Side-chain swaps in a nanobody against a Campylobacter ATP/GTP binding protein

The target is an ATP/GTP binding protein from Campylobacter, possibly just one domain of it.

Target sequence: MSKKFELILSENELLNLVKILPKDGVIVLKGNLASGKTTLVKQIVKFHGISEVATSPTFSVMQNYGEIYHYDIYNSGFEGILKNGLYENFFEDGLHLVEWGDENLMKLLEKFGLDYCVVEIENLDKKRKYKVSYA

Starting nanobody: EVQLVESGGGLVQPGGSLRLSCVGSGRISSTYSMGWYRQAPGQEPEFLARIGRRGSLLYADSVKGRFTISRDLAKSTVYLQMDYLKPEDTAVYYCNAFNRETVEEAWGQGTQVTVSS

Predicted starting complex, target first:
Amino acid sequence: MSKKFELILSENELLNLVKILPKDGVIVLKGNLASGKTTLVKQIVKFHGISEVATSPTFSVMQNYGEIYHYDIYNSGFEGILKNGLYENFFEDGLHLVEWGDENLMKLLEKFGLDYCVVEIENLDKKRKYKVSYA
Amino acid sequence: EVQLVESGGGLVQPGGSLRLSCVGSGRISSTYSMGWYRQAPGQEPEFLARIGRRGSLLYADSVKGRFTISRDLAKSTVYLQMDYLKPEDTAVYYCNAFNRETVEEAWGQGTQVTVSS
Repeated sequence: MSKKFELILSENELLNLVKILPKDGVIVLKGNLASGKTTLVKQIVKFHGISEVATSPTFSVMQNYGEIYHYDIYNSGFEGILKNGLYENFFEDGLHLVEWGDENLMKLLEKFGLDYCVVEIENLDKKRKYKVSYA
Repeated sequence: EVQLVESGGGLVQPGGSLRLSCVGSGRISSTYSMGWYRQAPGQEPEFLARIGRRGSLLYADSVKGRFTISRDLAKSTVYLQMDYLKPEDTAVYYCNAFNRETVEEAWGQGTQVTVSS
């Protein structure tokens, strides 16, 4: 089902978004540096009762917190997914949070029939705008 | 549309056990991930456990070792076994089903668990 919505939230209201995001599958996080992608990941991990504080796996490409998989492809792009054999991981159960997902990644997901949700994050002074769409 | 009905809640003394059940209408086995949440009055909802479509398990750290999620695919039923219950476990417990393909989500109406001497 295709749908879109937007929320404008302060950081202390972020649970309102986290509660309604997909519970399983792939979420692609888009936004400029310091837009709040990692902050959203931290809140998702915390919402699932995981004590470990999430950090972006910029160099290792992927890290997991139980069945929550956290990817950062800023440096390696789609090629990092392929070289590390990580594309098959998207078929596993759980929540897959991808910072810096690019067009090549989305083409791969579509090629394999894997639905995904996109969250675009934009700074608006002391708040952030979250644009959520499903593909 | 999937509908979920929880049962098995009740009053139990500290240290006791309860087993919650969540029966889904229709066929929920291999297409949905299923989870348990709870909410006490005036509190935010709290995630407890999730069983994935392929059977993988995720638990919140606060209940790991005391709670066990499981399922019976033939009965379209998901269970939460709760052991060593504490007064802090008092809440309404909700079952959740999520389908990543259709982006459909269902919640049960909840079952009350009260842990009190």

Numbering runs sequentially along each chain, without an antibody scheme. The site centers on the target's loop residues P22 to G25, G49 to S51, E67 and D93. It extends to helix residues L15, K19, F47, H48, F90 and F91, and to Y134 on a strand. The nanobody meets it with both its CDR loops and its framework.

All structures here are predicted, and every effect on binding is a computed judgment of the interface, not a measurement. Each mutant is built on the running best and compared with it.

1. The first swap is S33E in CDR1, where the serine rests against target D24. Assuming the binder acquires S33E, the complex is predicted to be much less stable. The model cannot place this mutant reliably. A longer, negative side chain beside an aspartate probably brings repulsion and crowding. The starting design stays the running best.

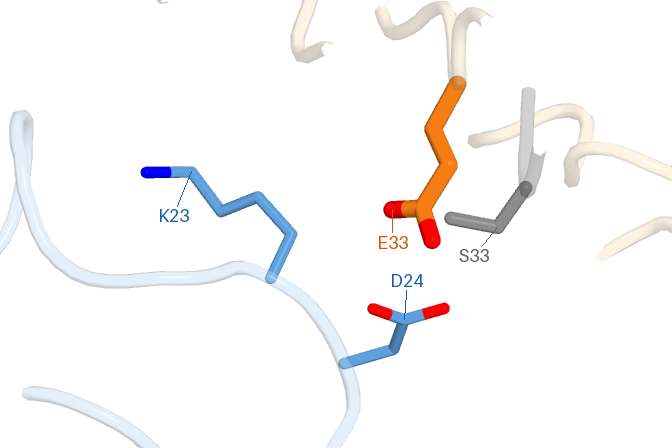
S33E near target K23 and D24, with the old side chain gray, the new one orange and target residues blue. These views use one predicted model apiece and draw its polar contacts as dashes; the text follows the consensus of the predictions, so the two can differ.

2. This mutant pairs L57T in CDR2 with F98Y in CDR3. L57 only grazes target E67, while F98 lies against target P22, K23 and D24. According to the structural model, the pair increases binding. Both new residues keep the old contacts, though binder S56 no longer presses against E67. Tyrosine retains the ring and adds a hydroxyl, which may suit this polar loop, but the contacts do not explain the gain or show which swap supplies it. Both are carried forward.

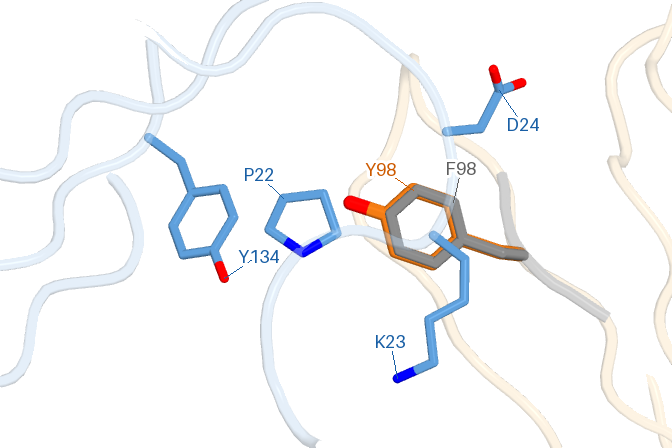
F98Y with target P22, K23, D24 and Y134.

3. Consider R50D with R53S, both in CDR2. R50 leans on target K23; R53 forms a salt bridge with target D24 and a backbone hydrogen bond to target D93. Relative to the running best, predicted affinity is sharply lowered. No dependable binding position emerges. Removing positive charge near target acids is a plausible cause, though the swaps cannot be separated here. Neither is kept.

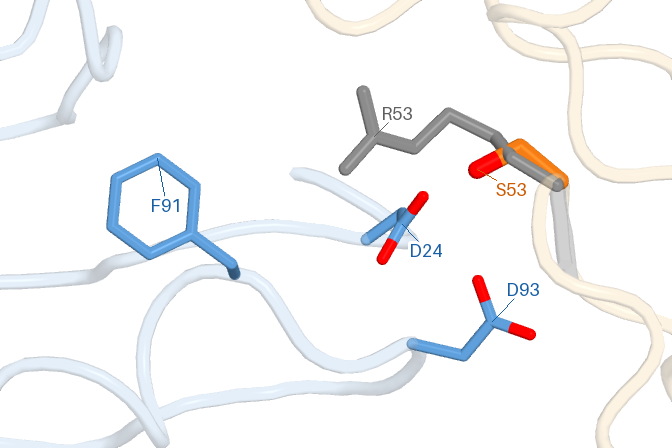
R53S laid onto the earlier design's pose, with target D24, F91 and D93.

4. Next come S33D and R50S, replacing the residues that touch target D24 and K23, respectively. In the prediction, the change hurts binding badly, and the binder's placement becomes uncertain. As in mutant 1, an acid beside D24 may be repelled, but the loss of the long arginine could matter as much. The running best stands.

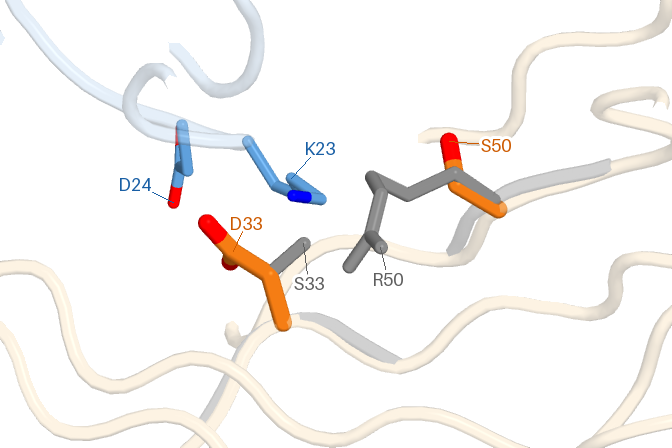
S33D and R50S laid onto the earlier design's pose, with target K23 and D24.

5. R50E alone puts an acid in place of the arginine lying against target K23. With this swap, the complex is expected to be far less stable, and no trustworthy arrangement is found. One might expect glutamate to pair with the lysine. However, K23 adjoins D24, so arginine's reach and positive charge may suit the wider surroundings better. R50 stays.

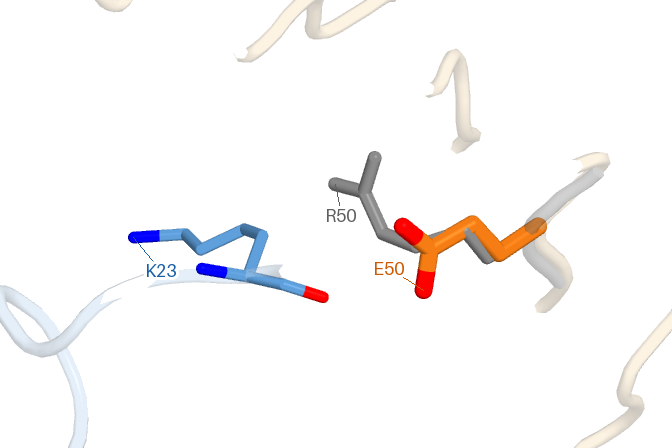
R50E laid onto the earlier design's pose, beside target K23.

6. This mutant combines R54G in CDR2 with E105R in CDR3. In the running best, R54 contacts target F91 and D93, makes a salt bridge with E92 and a backbone hydrogen bond to D93. Binder E105 forms a salt bridge with target K23. The model predicts a large decrease in binding and gives no reliable complex. Glycine removes a side chain, and R105 would face a like charge; either could be responsible. Both are dropped.

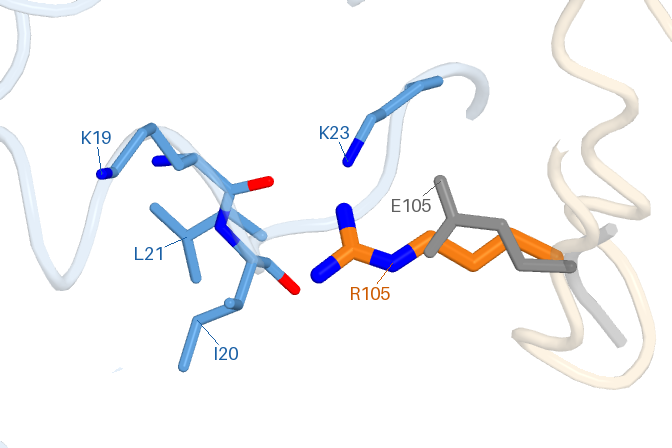
E105R laid onto the earlier design's pose, with target K19, I20, L21 and K23.

7. Consider V103T in CDR3, where valine sits against target Y134. Relative to the running best, computed affinity is raised. Threonine keeps that contact and gains no new one, so the reason is not evident. It has valine's branched shape with a hydroxyl in place of a methyl, which may suit a partly exposed spot. T103 joins the running best.

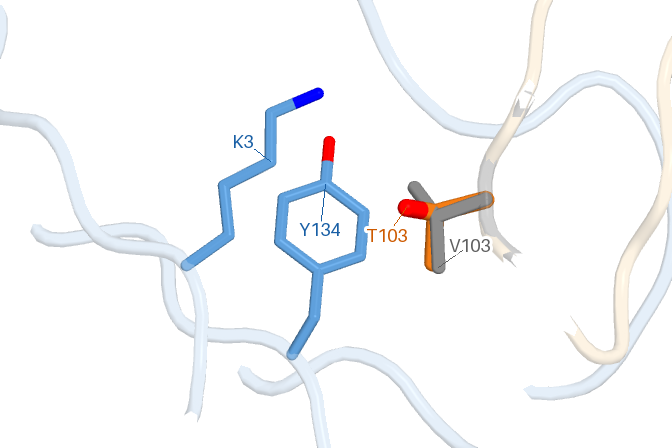
V103T with target K3 and Y134.

8. The swaps here are G52D in CDR2 and R100K in CDR3. G52 just brushes target D93. R100 lies along target D24 and G25 and hydrogen-bonds to the backbone of F90. The change is predicted to hurt binding severely, leaving the interface unresolved. D52 would put an acid near D93, while lysine keeps arginine's charge but lacks its broad hydrogen-bonding group. The blame cannot be assigned, and neither swap is retained.

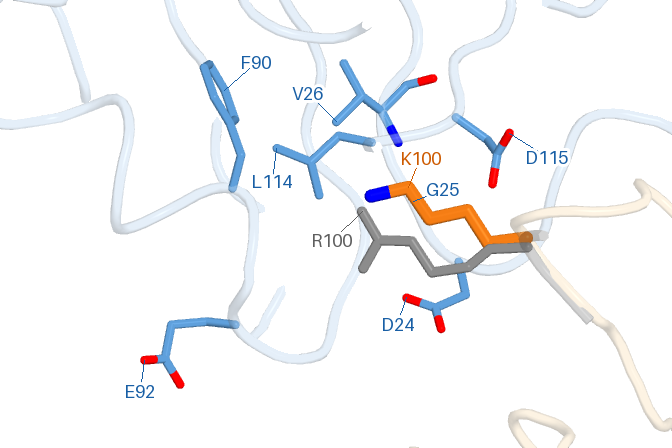
R100K laid onto the earlier design's pose, with target D24, G25, F90 and neighbors.

9. R50D now appears by itself, replacing the arginine next to target K23. Assuming the binder acquires it, the modelled complex is much less stable, with no convincing placement. R50D alone could therefore account for mutant 3, which leaves R53S unjudged. As with glutamate, lost length or reversed charge is the likely cause. The swap is discarded.

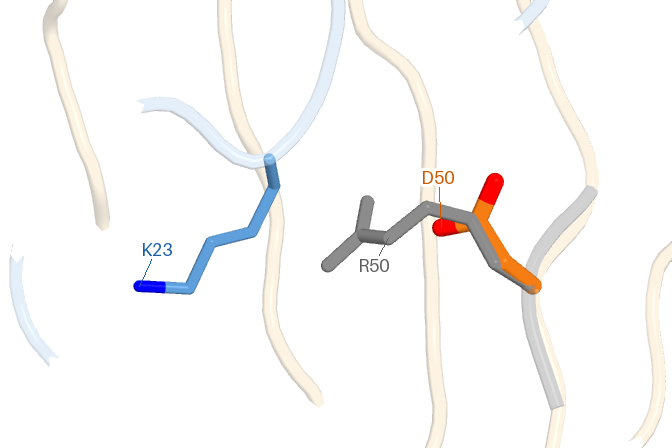
R50D laid onto the earlier design's pose, beside target K23.

10. Y98R replaces the CDR3 ring that covers target P22, K23 and D24. According to the model, it greatly decreases binding, and the binder has no well-defined position. Arginine could in principle pair with D24, but it also brings positive charge toward K23. Since phenylalanine and tyrosine both fit here, a flat aromatic face is probably what this loop needs. Y98 remains.

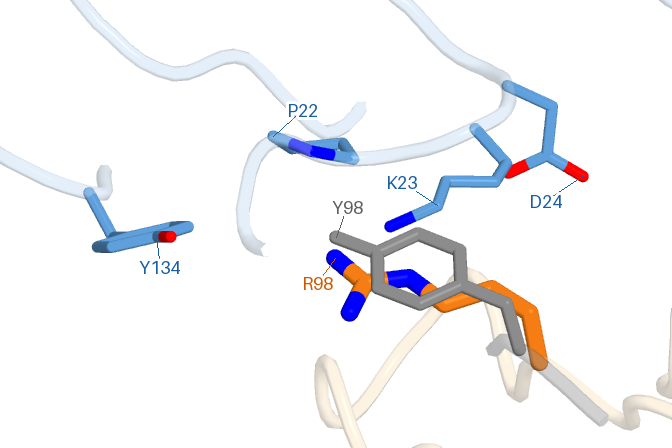
Y98R with target P22, K23, D24 and Y134.

11. Consider S56N in CDR2. In the running best, the serine touches and hydrogen-bonds to target E67 and D93, and also makes a backbone hydrogen bond to D93. Predicted affinity is lowered by a wide margin. Asparagine still touches both acids and bonds to E67, but the hydrogen bonds to D93 are gone. The larger amide probably disturbs a close fit that the small hydroxyl allows. S56 is kept.

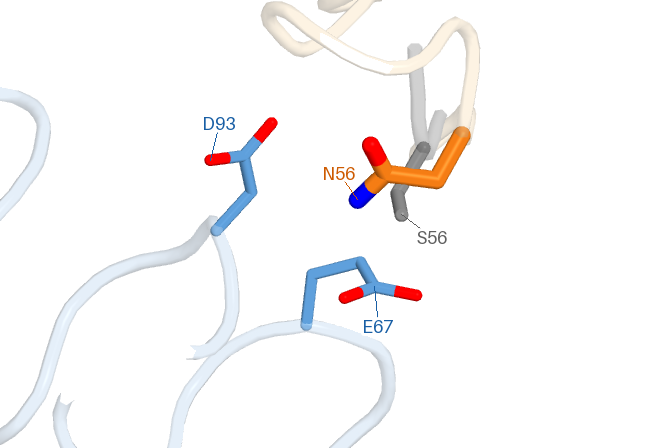
S56N with target E67 and D93.

12. R100K is now paired with E101Y, both in CDR3. R100 contacts target D24, G25 and the F90 backbone, whereas E101 hardly reaches target D115. The change is computed to hurt binding heavily, and the model settles on no clear complex. R100K is shared with mutant 8, which casts suspicion on the lysine, but it is never tested alone. The running best is unchanged.

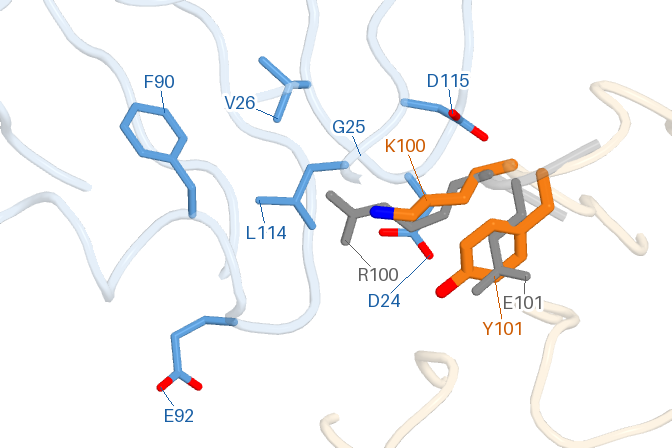
R100K and E101Y with target D24, G25, F90, D115 and neighbors.

13. This mutant carries G52F and R54K in CDR2. G52 makes only slight contact with target D93; R54 touches target F91 and D93, with a backbone hydrogen bond to D93. With both swaps, the complex is predicted to be more stable. F52 now lies against target D24, E67, D93 and G94. K54 keeps the D93 contacts and hydrogen-bonds to the F91 backbone, while binder R53 loses its backbone bond to D93. The ring plausibly fills space that glycine left empty, though lysine may contribute too. Both are carried forward.

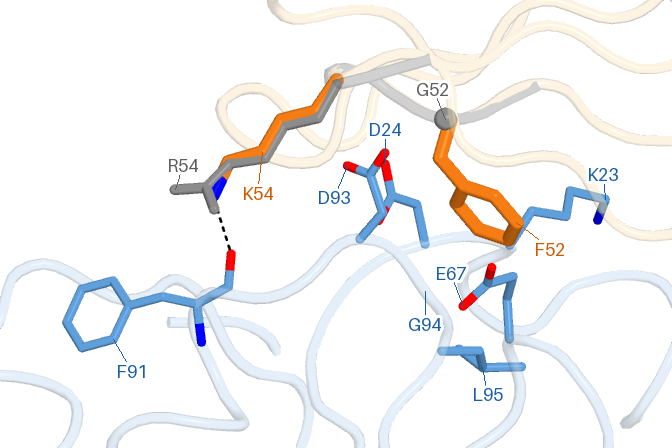
G52F and R54K with target D24, E67, F91, D93, G94 and neighbors.

14. Next are R50Q and G55R in CDR2. R50 rests on target K23, and G55 makes a backbone hydrogen bond to target D93. The structural model has binding decreasing steeply and cannot position the mutant with confidence. Glutamine lacks arginine's length and charge, and a bulky residue at 55 may distort the loop beside D93. Either could explain the result, and neither is adopted.

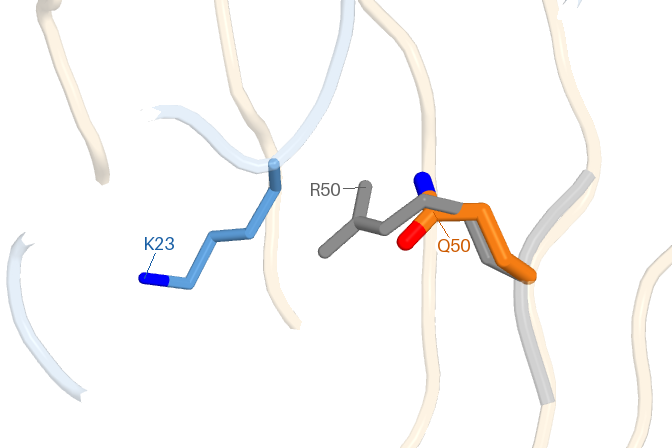
R50Q laid onto the earlier design's pose, beside target K23.

15. Consider R50N with G55N, again altering the residues that meet target K23 and D93. Relative to the running best, expected affinity is much lowered, and the binding position is again in doubt. Asparagine can often adopt glycine-like backbone shapes, but position 50 again becomes shorter and loses its positive charge. Because G55 changes only alongside R50, its own importance remains unknown. Both swaps are set aside.

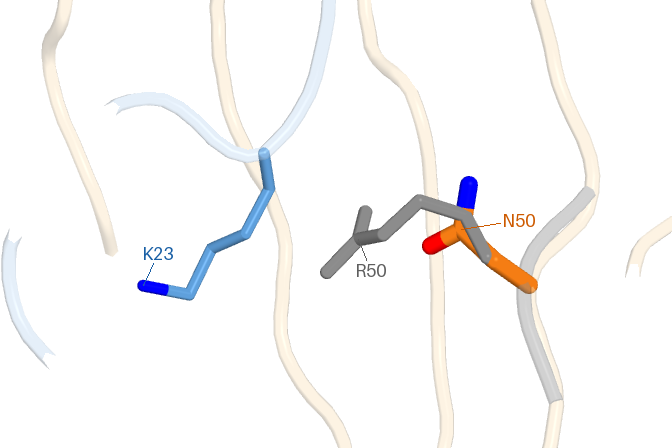
R50N laid onto the earlier design's pose, beside target K23.

The best design overall is mutant 13, carrying G52F, R54K, L57T, F98Y and V103T. It is predicted to bind far better than the start, with a confidently modelled interface.

Final sequence: EVQLVESGGGLVQPGGSLRLSCVGSGRISSTYSMGWYRQAPGQEPEFLARIFRKGSTLYADSVKGRFTISRDLAKSTVYLQMDYLKPEDTAVYYCNAYNRETTEEAWGQGTQVTVSS

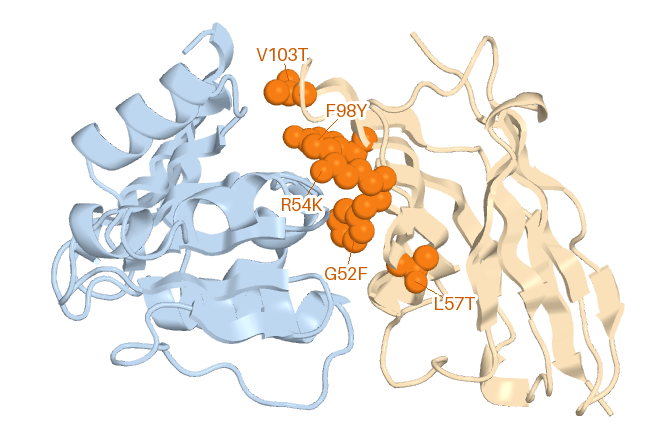
The whole final complex, with the target pale blue, the binder pale orange and side chains that differ from the start as orange spheres.

The predictions favor a binder that grips two target loops. Against target P22 to G25, they favor an aromatic ring at binder position 98, a small neutral residue at 33 and arginine at 50. Binder R100 and E105 form salt bridges with target D24 and K23, though neither is tested alone. Around target D93, they favor serine at 56 and, as a pair, phenylalanine at 52 with lysine at 54, while G55 supplies a backbone hydrogen bond. Threonine at 103 suits target Y134.

The framework adds contacts that no mutant probes: binder Y37 with target F47, binder F47 with target H48, binder E44 with target K19, and binder D61 with target G49 and S51.

The predictions argue against acids at binder positions 33 and 50, arginine at 98 and asparagine at 56. They also suggest caution with lysine at 100 and with any shorter replacement for R50. An opposite charge nearby is not enough to justify a swap: on this target, shape and hydrogen-bond geometry appear to matter as well.